Client: Which surface of the target, a replication initiation protein from Gammaproteobacteria, does this minibinder cover?

Consultant: A patch made mostly of loops, with a few helix and strand residues. The binder lays its second and third helices across it. All structures and binding outcomes here come from computation, not measurement.

Client: The target sequence is: MSNNAVQLALFEQRLPKKPYHTDEFATGLAIARAQNALKSRYIQANGPTHKYWLIFDVDSPDAALGWYDLGAPAPNIVATNRENGHAHLIYGLEVSIRTAPNGRSVPLRYAAAVENALREMLGADIGYAGLICKNPLHPHWQVSTWEQNLYDLD

The starting binder is: MSLREEIEGLVLTPSEWREFLTFAKHYVYQLIDELEDEGITPEDVSEIISRYFPEFLEIVLERRRERRERQ

Predicted complex (target, then binder):
Amino acid sequence: MSNNAVQLALFEQRLPKKPYHTDEFATGLAIARAQNALKSRYIQANGPTHKYWLIFDVDSPDAALGWYDLGAPAPNIVATNRENGHAHLIYGLEVSIRTAPNGRSVPLRYAAAVENALREMLGADIGYAGLICKNPLHPHWQVSTWEQNLYDLD
Amino acid sequence: MSLREEIEGLVLTPSEWREFLTFAKHYVYQLIDELEDEGITPEDVSEIISRYFPEFLEIVLERRRERRERQ
């Protein structure tokens, strides 16, 4: 198993200071410093002012590799449920998208269009909002890394 | 599913409202923290809550569903 420290290290480095996290949604969401939050199966990847990661929920038994057959860009990180093959495909941005309320609307609309196009290409769940994802640093998931370089929307 | 069940599903209990507001409040604190006190207006808070209102609501409703199943 290769060491994919670059993509995973960046994911950890970019976490909010006190991310939402949980092992199971039935027990609710917890809030703790990132070091403790990383012990949970699910975690918040992006904060309210910047989007560093585009995350897609693919609910198909071949989600971990299906992006290749679809001709989609390689994800930086894939976190896969070993039981059913459903996965979160995680794409890192070199330059984050400013999502703060006082940000400019034109860059936001462009980024949203790119995200929607990729979501459609991947066949990903349109209802997945992306605040909380499978924690790729948690051993519960089968984690793979592919593209080492972060993506530039421009 | 009956119309009554659909309407009841739209109404949150006081406990569920408290849960929702706890999630929303924390997100506002994250906003304040990340902006480093650049000046946050009530409109800024309203916009950020509106952006993620559906996700916080879905989490609360998911918890409701799982509580009902855990009898």
């Amino acid at each position: 198993m290769s060491n994919n420290a670059v993509q995973l290290a960046l994911f950890e480095q970019r976490l909010p200071k006190k991310p939402y996290h949980t092992d199971e949604f039935a027990t609710g969401l917890a809030i703790a410093r990132a070091q403790n939050a990383l012990k949970s199966r699910y975690i918040q990847a992006n904060g309210p002012t910047h989007k560093y990661w585009l995350i897609f929920d693919v609910d198909s038994p071949d989600a971990a590799l299906g992006w290749y057959d679809l001709g989609a860009p390689a994800p930086n990180i894939v976190a896969t449920n070993r039981e059913n093959g459903h996965a979160h495909l995680i794409y890192g941005l070199e330059v984050s998208i400013r999502t703060a309320p006082n940000g400019r609307s034109v860059p936001l609309r462009y980024a949203a269009a790119v995200e929607n196009a990729l979501r459609e290409m991947l066949g990903a769940d349109i209802g997945y909002a992306g605040l909380i994802c499978k924690n790729p640093l948690h051993p519960h998931w089968q984690v793979s890394t592919w593209e080492q370089n972060l993506y530039d929307l421009d | 599913m009956s119309l009554r069940e659909e309407i009841e599903g739209l109404v949150l209990t006081p406990s569920e409202w408290r849960e929702f507001l706890t999630f929303a409040k924390h997100y506002v604190y994250q906003l304040i923290d990340e902006l480093e006190d650049e000046g946050i207006t009530p409109e800024d808070v309203s916009e950020i809550i509106s952006r993620y209102f559906p996700e916080f609501l879905e989490i609360v409703l998911e918890r409701r569903r799982e509580r009902r199943e855990r009898q």

Taking that as the first template, what happens with Phe23Leu and Glu55Ala?

Consultant: The modelled interaction gets much stronger. In the second helix, Leu23 keeps the backbone hydrogen bond to target Tyr20 and now nestles against that residue as well as target Leu29. In the third, Ala55 still touches target Leu131 but loses the glutamate's hydrogen bond to it, while binder Glu58 gains contacts with target Tyr128 and the Ala129 backbone. Smaller side chains may let the helices settle closer, though neither change is tested alone. This variant becomes the template.

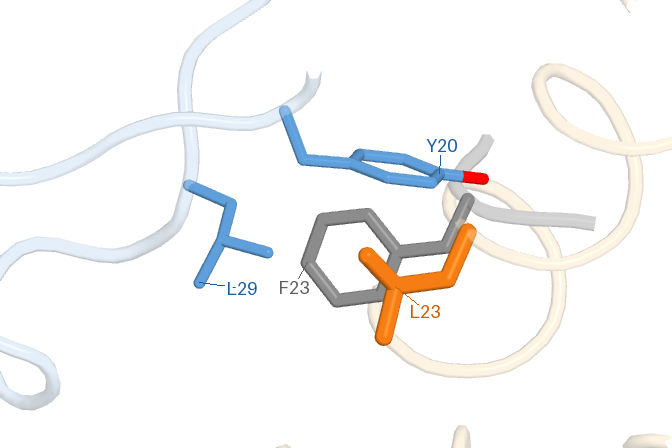
Phe23Leu beside target Tyr20 and Leu29, with the old side chain gray, the new one orange and target residues blue. Each close-up shows one of several predicted models, with close polar atoms joined by dashes; a bond that most other predictions lack is treated as absent in the text.

Client: What about Arg51Ser with Ala55Leu?

Consultant: That pair makes the modelled interaction much weaker. Serine in the third helix cannot replace arginine's long reach to the backbone of target Thr99. Leu55 touches target Leu131 just as alanine does, but binder Glu58 loses its hold on target Tyr128 and Ala129, perhaps because of the added bulk. The template stays.

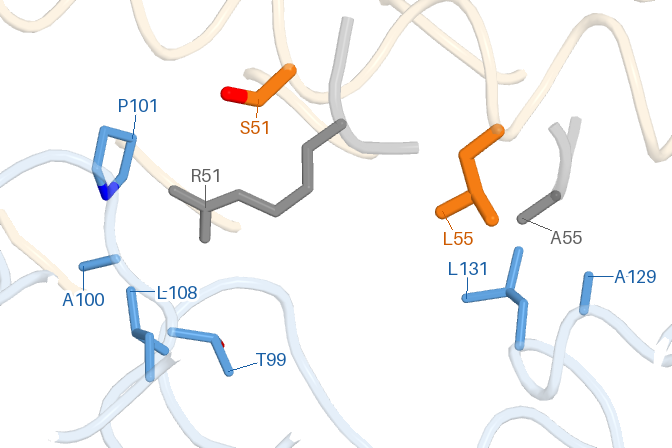
Arg51Ser and Ala55Leu near target Thr99, Pro101, Ala129 and Leu131.

Client: And Gln30Asn with Glu66Tyr?

Consultant: The modelled interaction weakens sharply, so neither is kept. Binder Gln30 hydrogen-bonds to target Gln44 and the Lys18 backbone and touches Pro48; asparagine, a carbon shorter, retains only the Lys18 bond. Late in the third helix, Tyr66 gives up the glutamate's hydrogen bonds to the backbone of target Phe25 and Ala26. Either loss could contribute.

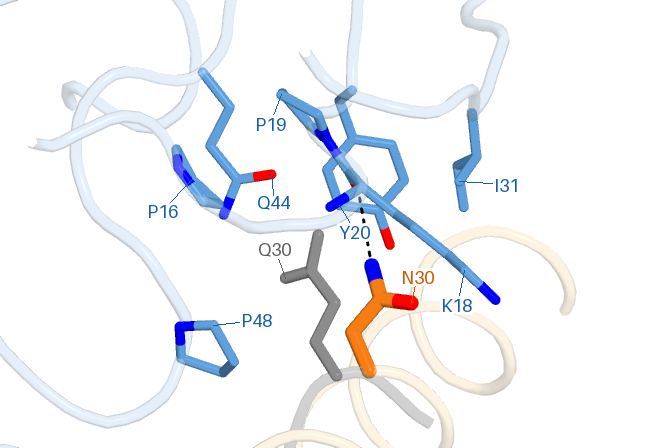
Gln30Asn among target Lys18, Gln44 and Pro48.

Client: How do Leu31Phe and Arg63Phe fare?

Consultant: They leave the modelled interaction far weaker. Phe31 adds target Thr49 and Ala100 to the leucine's partners, Pro48 and Pro101, but binder Asp44 and Ile48 each lose a proline contact. The ring may crowd its neighbours out. Phe63 stays by target Gly28 and trades Phe25 for Leu29. Both are dropped.

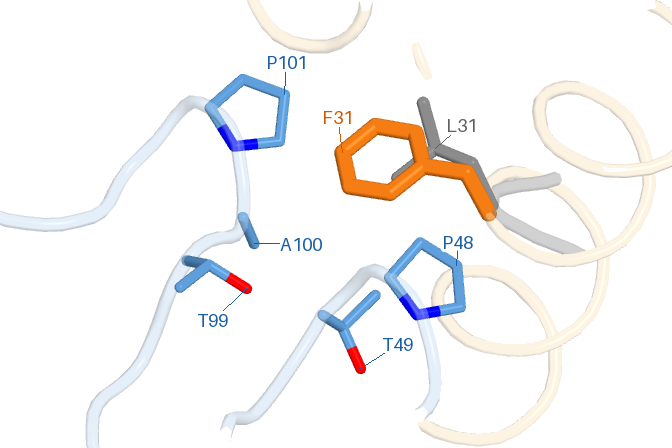
Leu31Phe with target Pro48, Thr49, Ala100 and Pro101.

Client: What do His26Leu and Glu66Asp do?

Consultant: The modelled interaction is about the same. Leu26 still lies against target Tyr20 and Ile31, without histidine's hydrogen bond to the Lys18 backbone. The shorter Asp66 touches target Ala26 but loses the backbone bonds there. New contacts, including binder Gln30 against target Tyr20 and Ile31, may compensate. The template is unchanged.

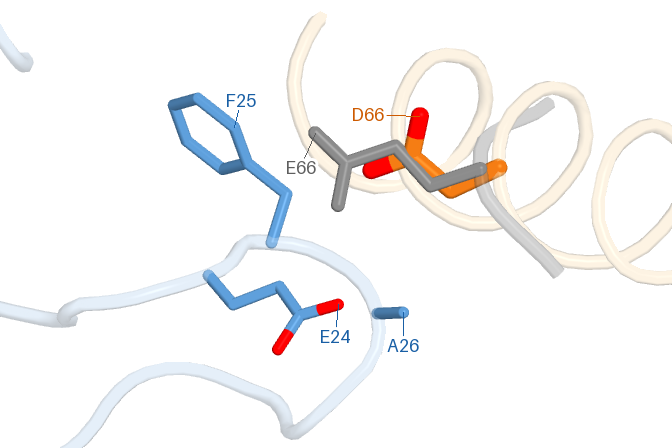
Glu66Asp beside target Glu24, Phe25 and Ala26.

Client: Next, Asp33Asn and Phe56Val?

Consultant: Here the modelled interaction gets weaker. Binder position 33 only grazes target Lys17 with either side chain. Phe56 rests against target Leu131, which the small valine scarcely reaches, so lost hydrophobic contact is a plausible cause. Binder Tyr52 gains contacts around target Pro48 and Pro101, but the template remains ahead.

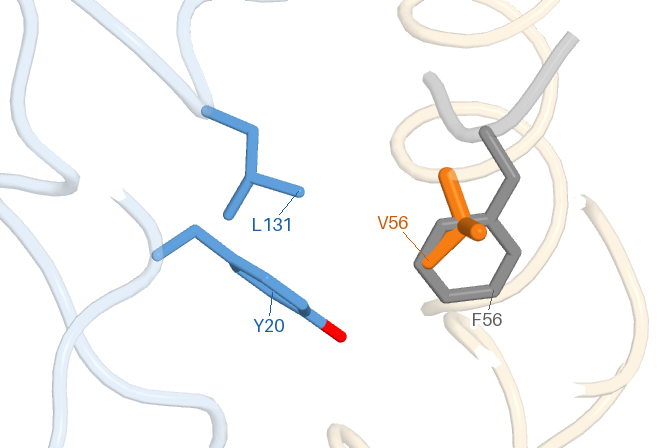
Phe56Val near target Tyr20 and Leu131.

Client: Suppose His26Leu comes with Glu58Met?

Consultant: The modelled interaction holds level. Leu26 again keeps its nonpolar contacts, and Met58 lies against target Tyr128 and Ala129 without glutamate's backbone hydrogen bond. In the second helix, binder Glu34 leaves target Thr49 for the Lys17 backbone, while binder Asp33 pairs with target Lys18. These exchanges seem to balance, and the template stands.

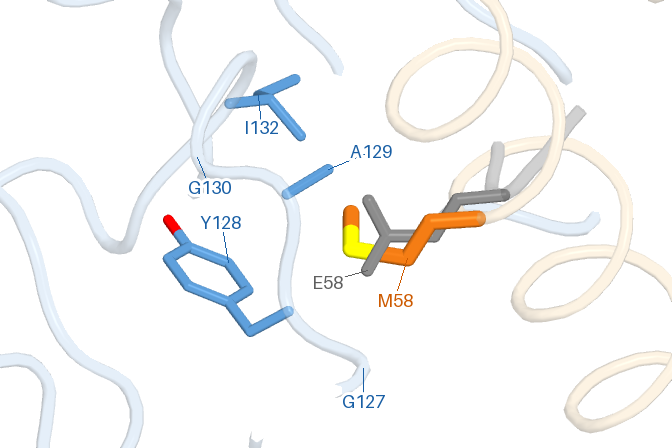
Glu58Met alongside target Tyr128, Ala129 and Gly130.

Client: What about Glu66Tyr with Arg67Met?

Consultant: A weaker modelled interaction results, and the pair is set aside. Tyr66 touches target Phe25 but lacks the backbone bonds to Phe25 and Ala26, while Met67 preserves arginine's contact with target Ala26. Since aspartate loses those bonds too with little effect, tyrosine's bulk or lack of charge may matter more than the bonds themselves.

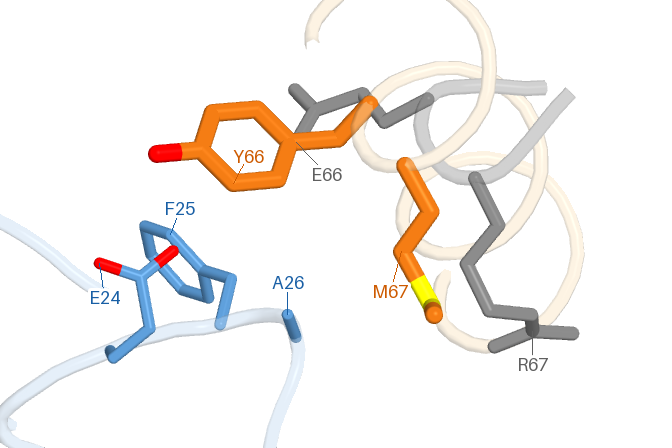
Glu66Tyr and Arg67Met by target Phe25 and Ala26, with the old binder laid onto the new pose.

Client: And Glu34Asp with Glu38Gly?

Consultant: The modelled interaction weakens. Asp34 still hydrogen-bonds to target Thr49, but no longer reaches its backbone or Pro48. In the loop after the second helix, Gly38 has no side chain to replace glutamate's salt bridge with target Arg98 or its hydrogen bond to Asn102. Shortening one acid and removing the other probably loosens this edge, so the template keeps both.

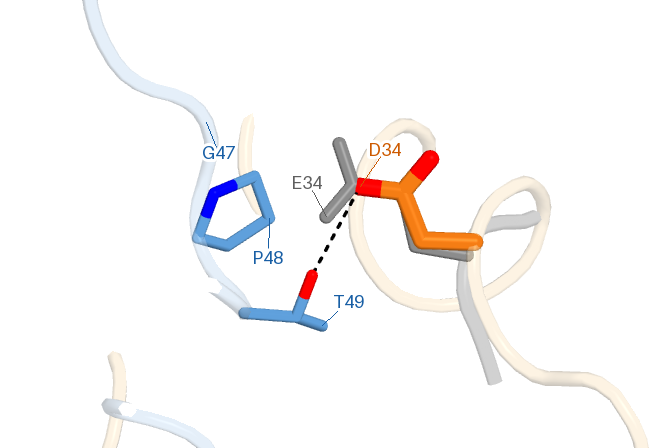
Glu34Asp near target Gly47, Pro48 and Thr49.

Client: How about Tyr27Phe and Ile59Val?

Consultant: With these, the modelled interaction gets stronger. Phe27 keeps the backbone bond to target Tyr20 and the contacts with Tyr20, Pro48 and Leu131, and adds Gly47. Shedding the hydroxyl may suit this largely nonpolar site. Val59 retains target Leu29 but loses Leu131 and Ile132, so its contacts suggest no benefit of their own. Both go into the new template.

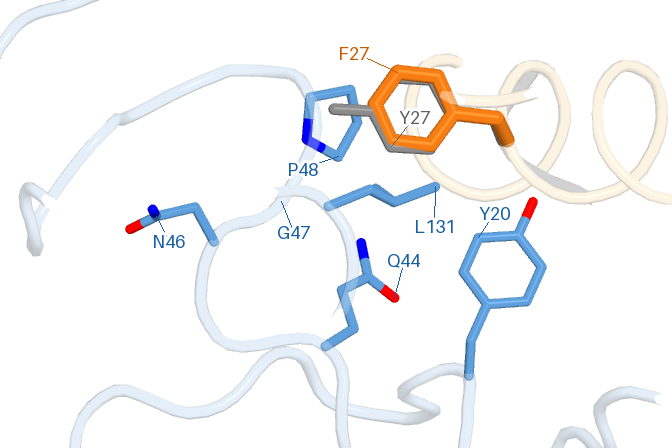
Tyr27Phe among target Tyr20, Gly47, Pro48 and Leu131.

Client: What follows from Glu38Asn and Phe56Ile?

Consultant: The modelled interaction becomes much weaker, and no reliable placement of the binder emerges, so the new contacts are unknown. In the template, Glu38 pairs with target Arg98 and Phe56 meets target Leu131. Removing both the charge and the ring may undermine two separate supports. Neither change is kept.

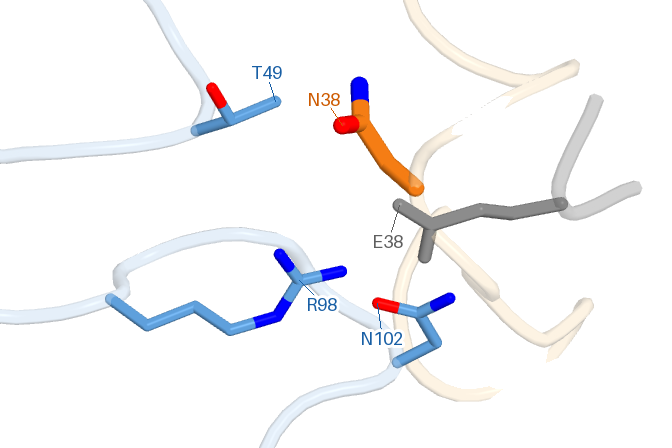
Glu38Asn near target Thr49, Arg98 and Asn102, with the variant laid onto the earlier design's pose.

Client: And Leu31Val with Arg51Glu?

Consultant: This variant's modelled interaction is far weaker. Val31 reaches target Pro48 but falls short of Pro101. Glu51 makes no lasting contact, and unlike arginine it cannot donate a hydrogen bond to a backbone carbonyl, the likely partner at target Thr99. Both changes plausibly loosen the hold on that loop, and the template stays.

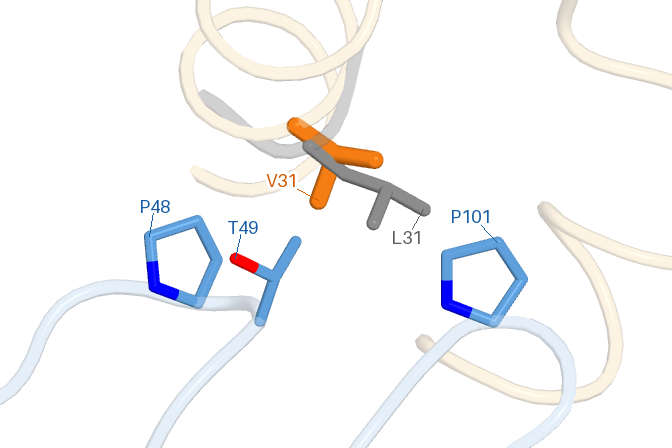
Leu31Val beside target Pro48, Thr49 and Pro101.

Client: What about Glu38Met and Arg67Pro?

Consultant: They weaken the modelled interaction greatly and are discarded. Met38 finds target Thr49 and His50 but gives up the polar links to Arg98 and Asn102. Pro67 loses target Ala26 and, lacking a backbone NH, may distort the third helix. New salt bridges from binder Asp33 and Asp37 to target Lys17 do not make up for it.

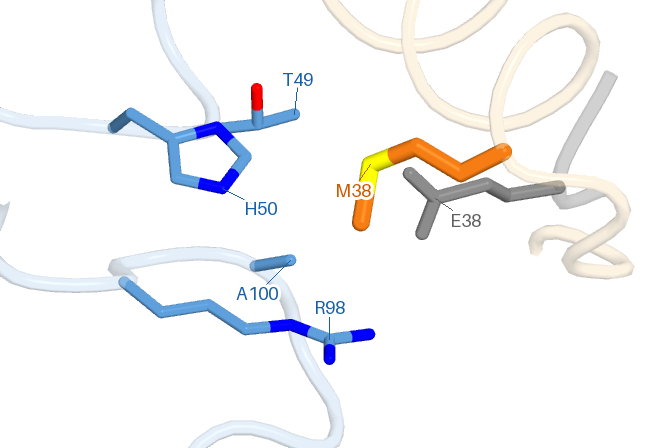
Glu38Met near target Thr49, His50 and Arg98, with the old binder laid onto the new pose.

Client: How do Asp44Gln and Phe53Ile turn out?

Consultant: The modelled interaction gets weaker, for reasons the contacts leave unclear. Gln44 touches target Pro101 as aspartate does, and binder position 53 has no lasting target contact either way. Binder Phe27 does slip off target Tyr20, perhaps through altered packing between the helices. We keep the template.

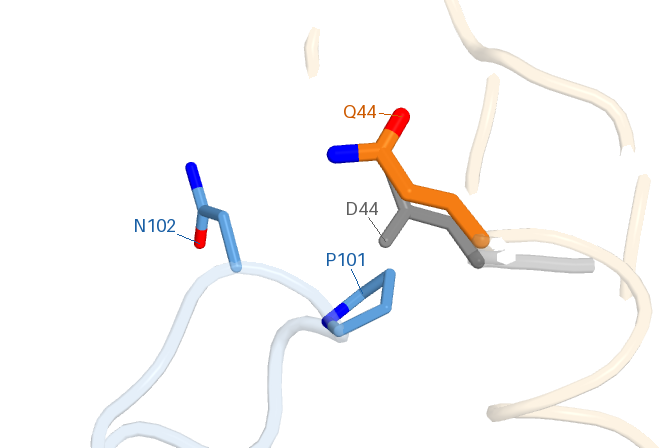
Asp44Gln by target Pro101 and Asn102.

Client: And Glu58Met with Arg67Met?

Consultant: There is no real change in the modelled interaction, or any in the template. Met58 keeps target Tyr128 and Ala129, again without the hydrogen bond, and Met67 keeps target Ala26. In this setting, a long flexible side chain seems sufficient at both positions, charged or not.

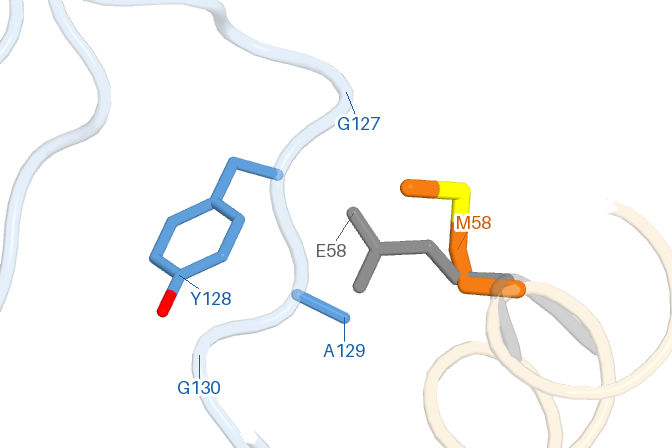
Glu58Met against target Tyr128 and Ala129.

Client: What happens with Pro14Glu and Arg63Met?

Consultant: The modelled interaction strengthens. Met63 loses arginine's bond to the backbone of target Ala26, but keeps Phe25 and Gly28 and adds Leu29, a nonpolar patch that should suit methionine. Binder Arg67 takes over the Ala26 bond, and Asp33 pairs with target Lys17, although Phe27 loses side-chain contact with target Tyr20 and Leu131. Binder position 14 has no lasting target contact before or after, but could act indirectly, so the credit cannot be divided. This is now the template.

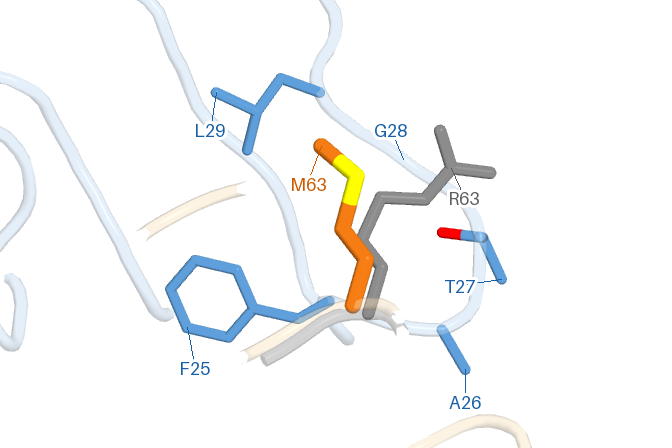
Arg63Met beside target Phe25, Ala26, Gly28 and Leu29.

Client: What about Glu66Leu with Arg67Met?

Consultant: The modelled interaction gets much weaker. Leu66 and Met67 both touch target Phe25, but the backbone bonds to Phe25 and Ala26 vanish, and binder Val59, Glu62 and Met63 all lose Phe25. With neither side chain able to replace those bonds, this end of the helix probably shifts. The template stays.

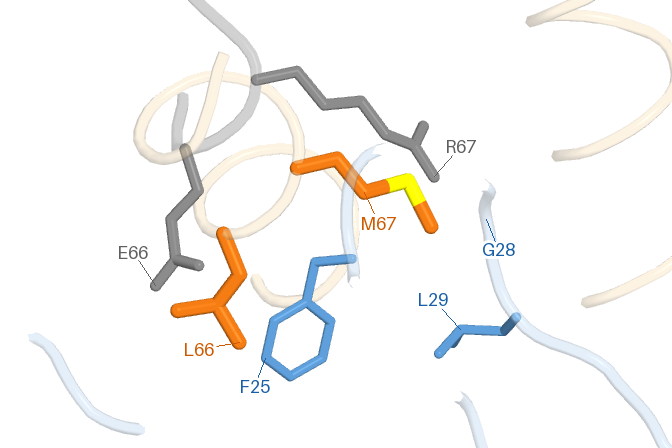
Glu66Leu and Arg67Met near target Phe25, Gly28 and Leu29, with the old binder laid onto the new pose.

Client: Which design is best overall?

Consultant: The current template, carrying Pro14Glu, Phe23Leu, Tyr27Phe, Glu55Ala, Ile59Val and Arg63Met. Its modelled interaction is much stronger than the starting binder's, and its interface is predicted with confidence.

Its sequence is: MSLREEIEGLVLTESEWREFLTLAKHFVYQLIDELEDEGITPEDVSEIISRYFPAFLEVVLEMRRERRERQ

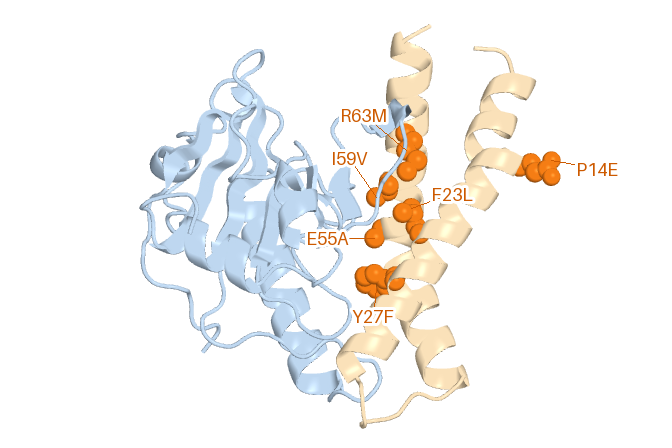
The whole final complex, with the target pale blue, the binder pale orange and side chains that differ from the start as orange spheres.

Client: So what does this target want from a binder?

Consultant: The predictions favor a closely fitted nonpolar centre, though with changes tested in pairs, each preference is an inference. Binder Leu23 covers target Tyr20 and Leu29, Phe27 meets Gly47 and Pro48, and the medium-sized Leu31 spans Pro48 and Pro101. Along the third helix, they favor a small Ala55 and an aromatic Phe56 at target Leu131, then Val59 and a flexible Met63 at target Phe25 and Leu29.

Around that centre they favor polar side chains with enough reach: binder Gln30 to target Lys18 and Gln44, Glu34 to Thr49, Glu38 to Arg98, and Arg51 to the Thr99 backbone. An acid at binder position 66, with Arg67 beside it, suits target Phe25 and Ala26. Binder positions 26 and 58 appear to tolerate leucine and methionine, respectively.

The predictions argue against enlarging binder position 55, making 31 larger or smaller, shrinking 56, shortening 30 or 34, removing the charge at 38, replacing Arg51, or putting tyrosine or leucine at 66 or proline at 67.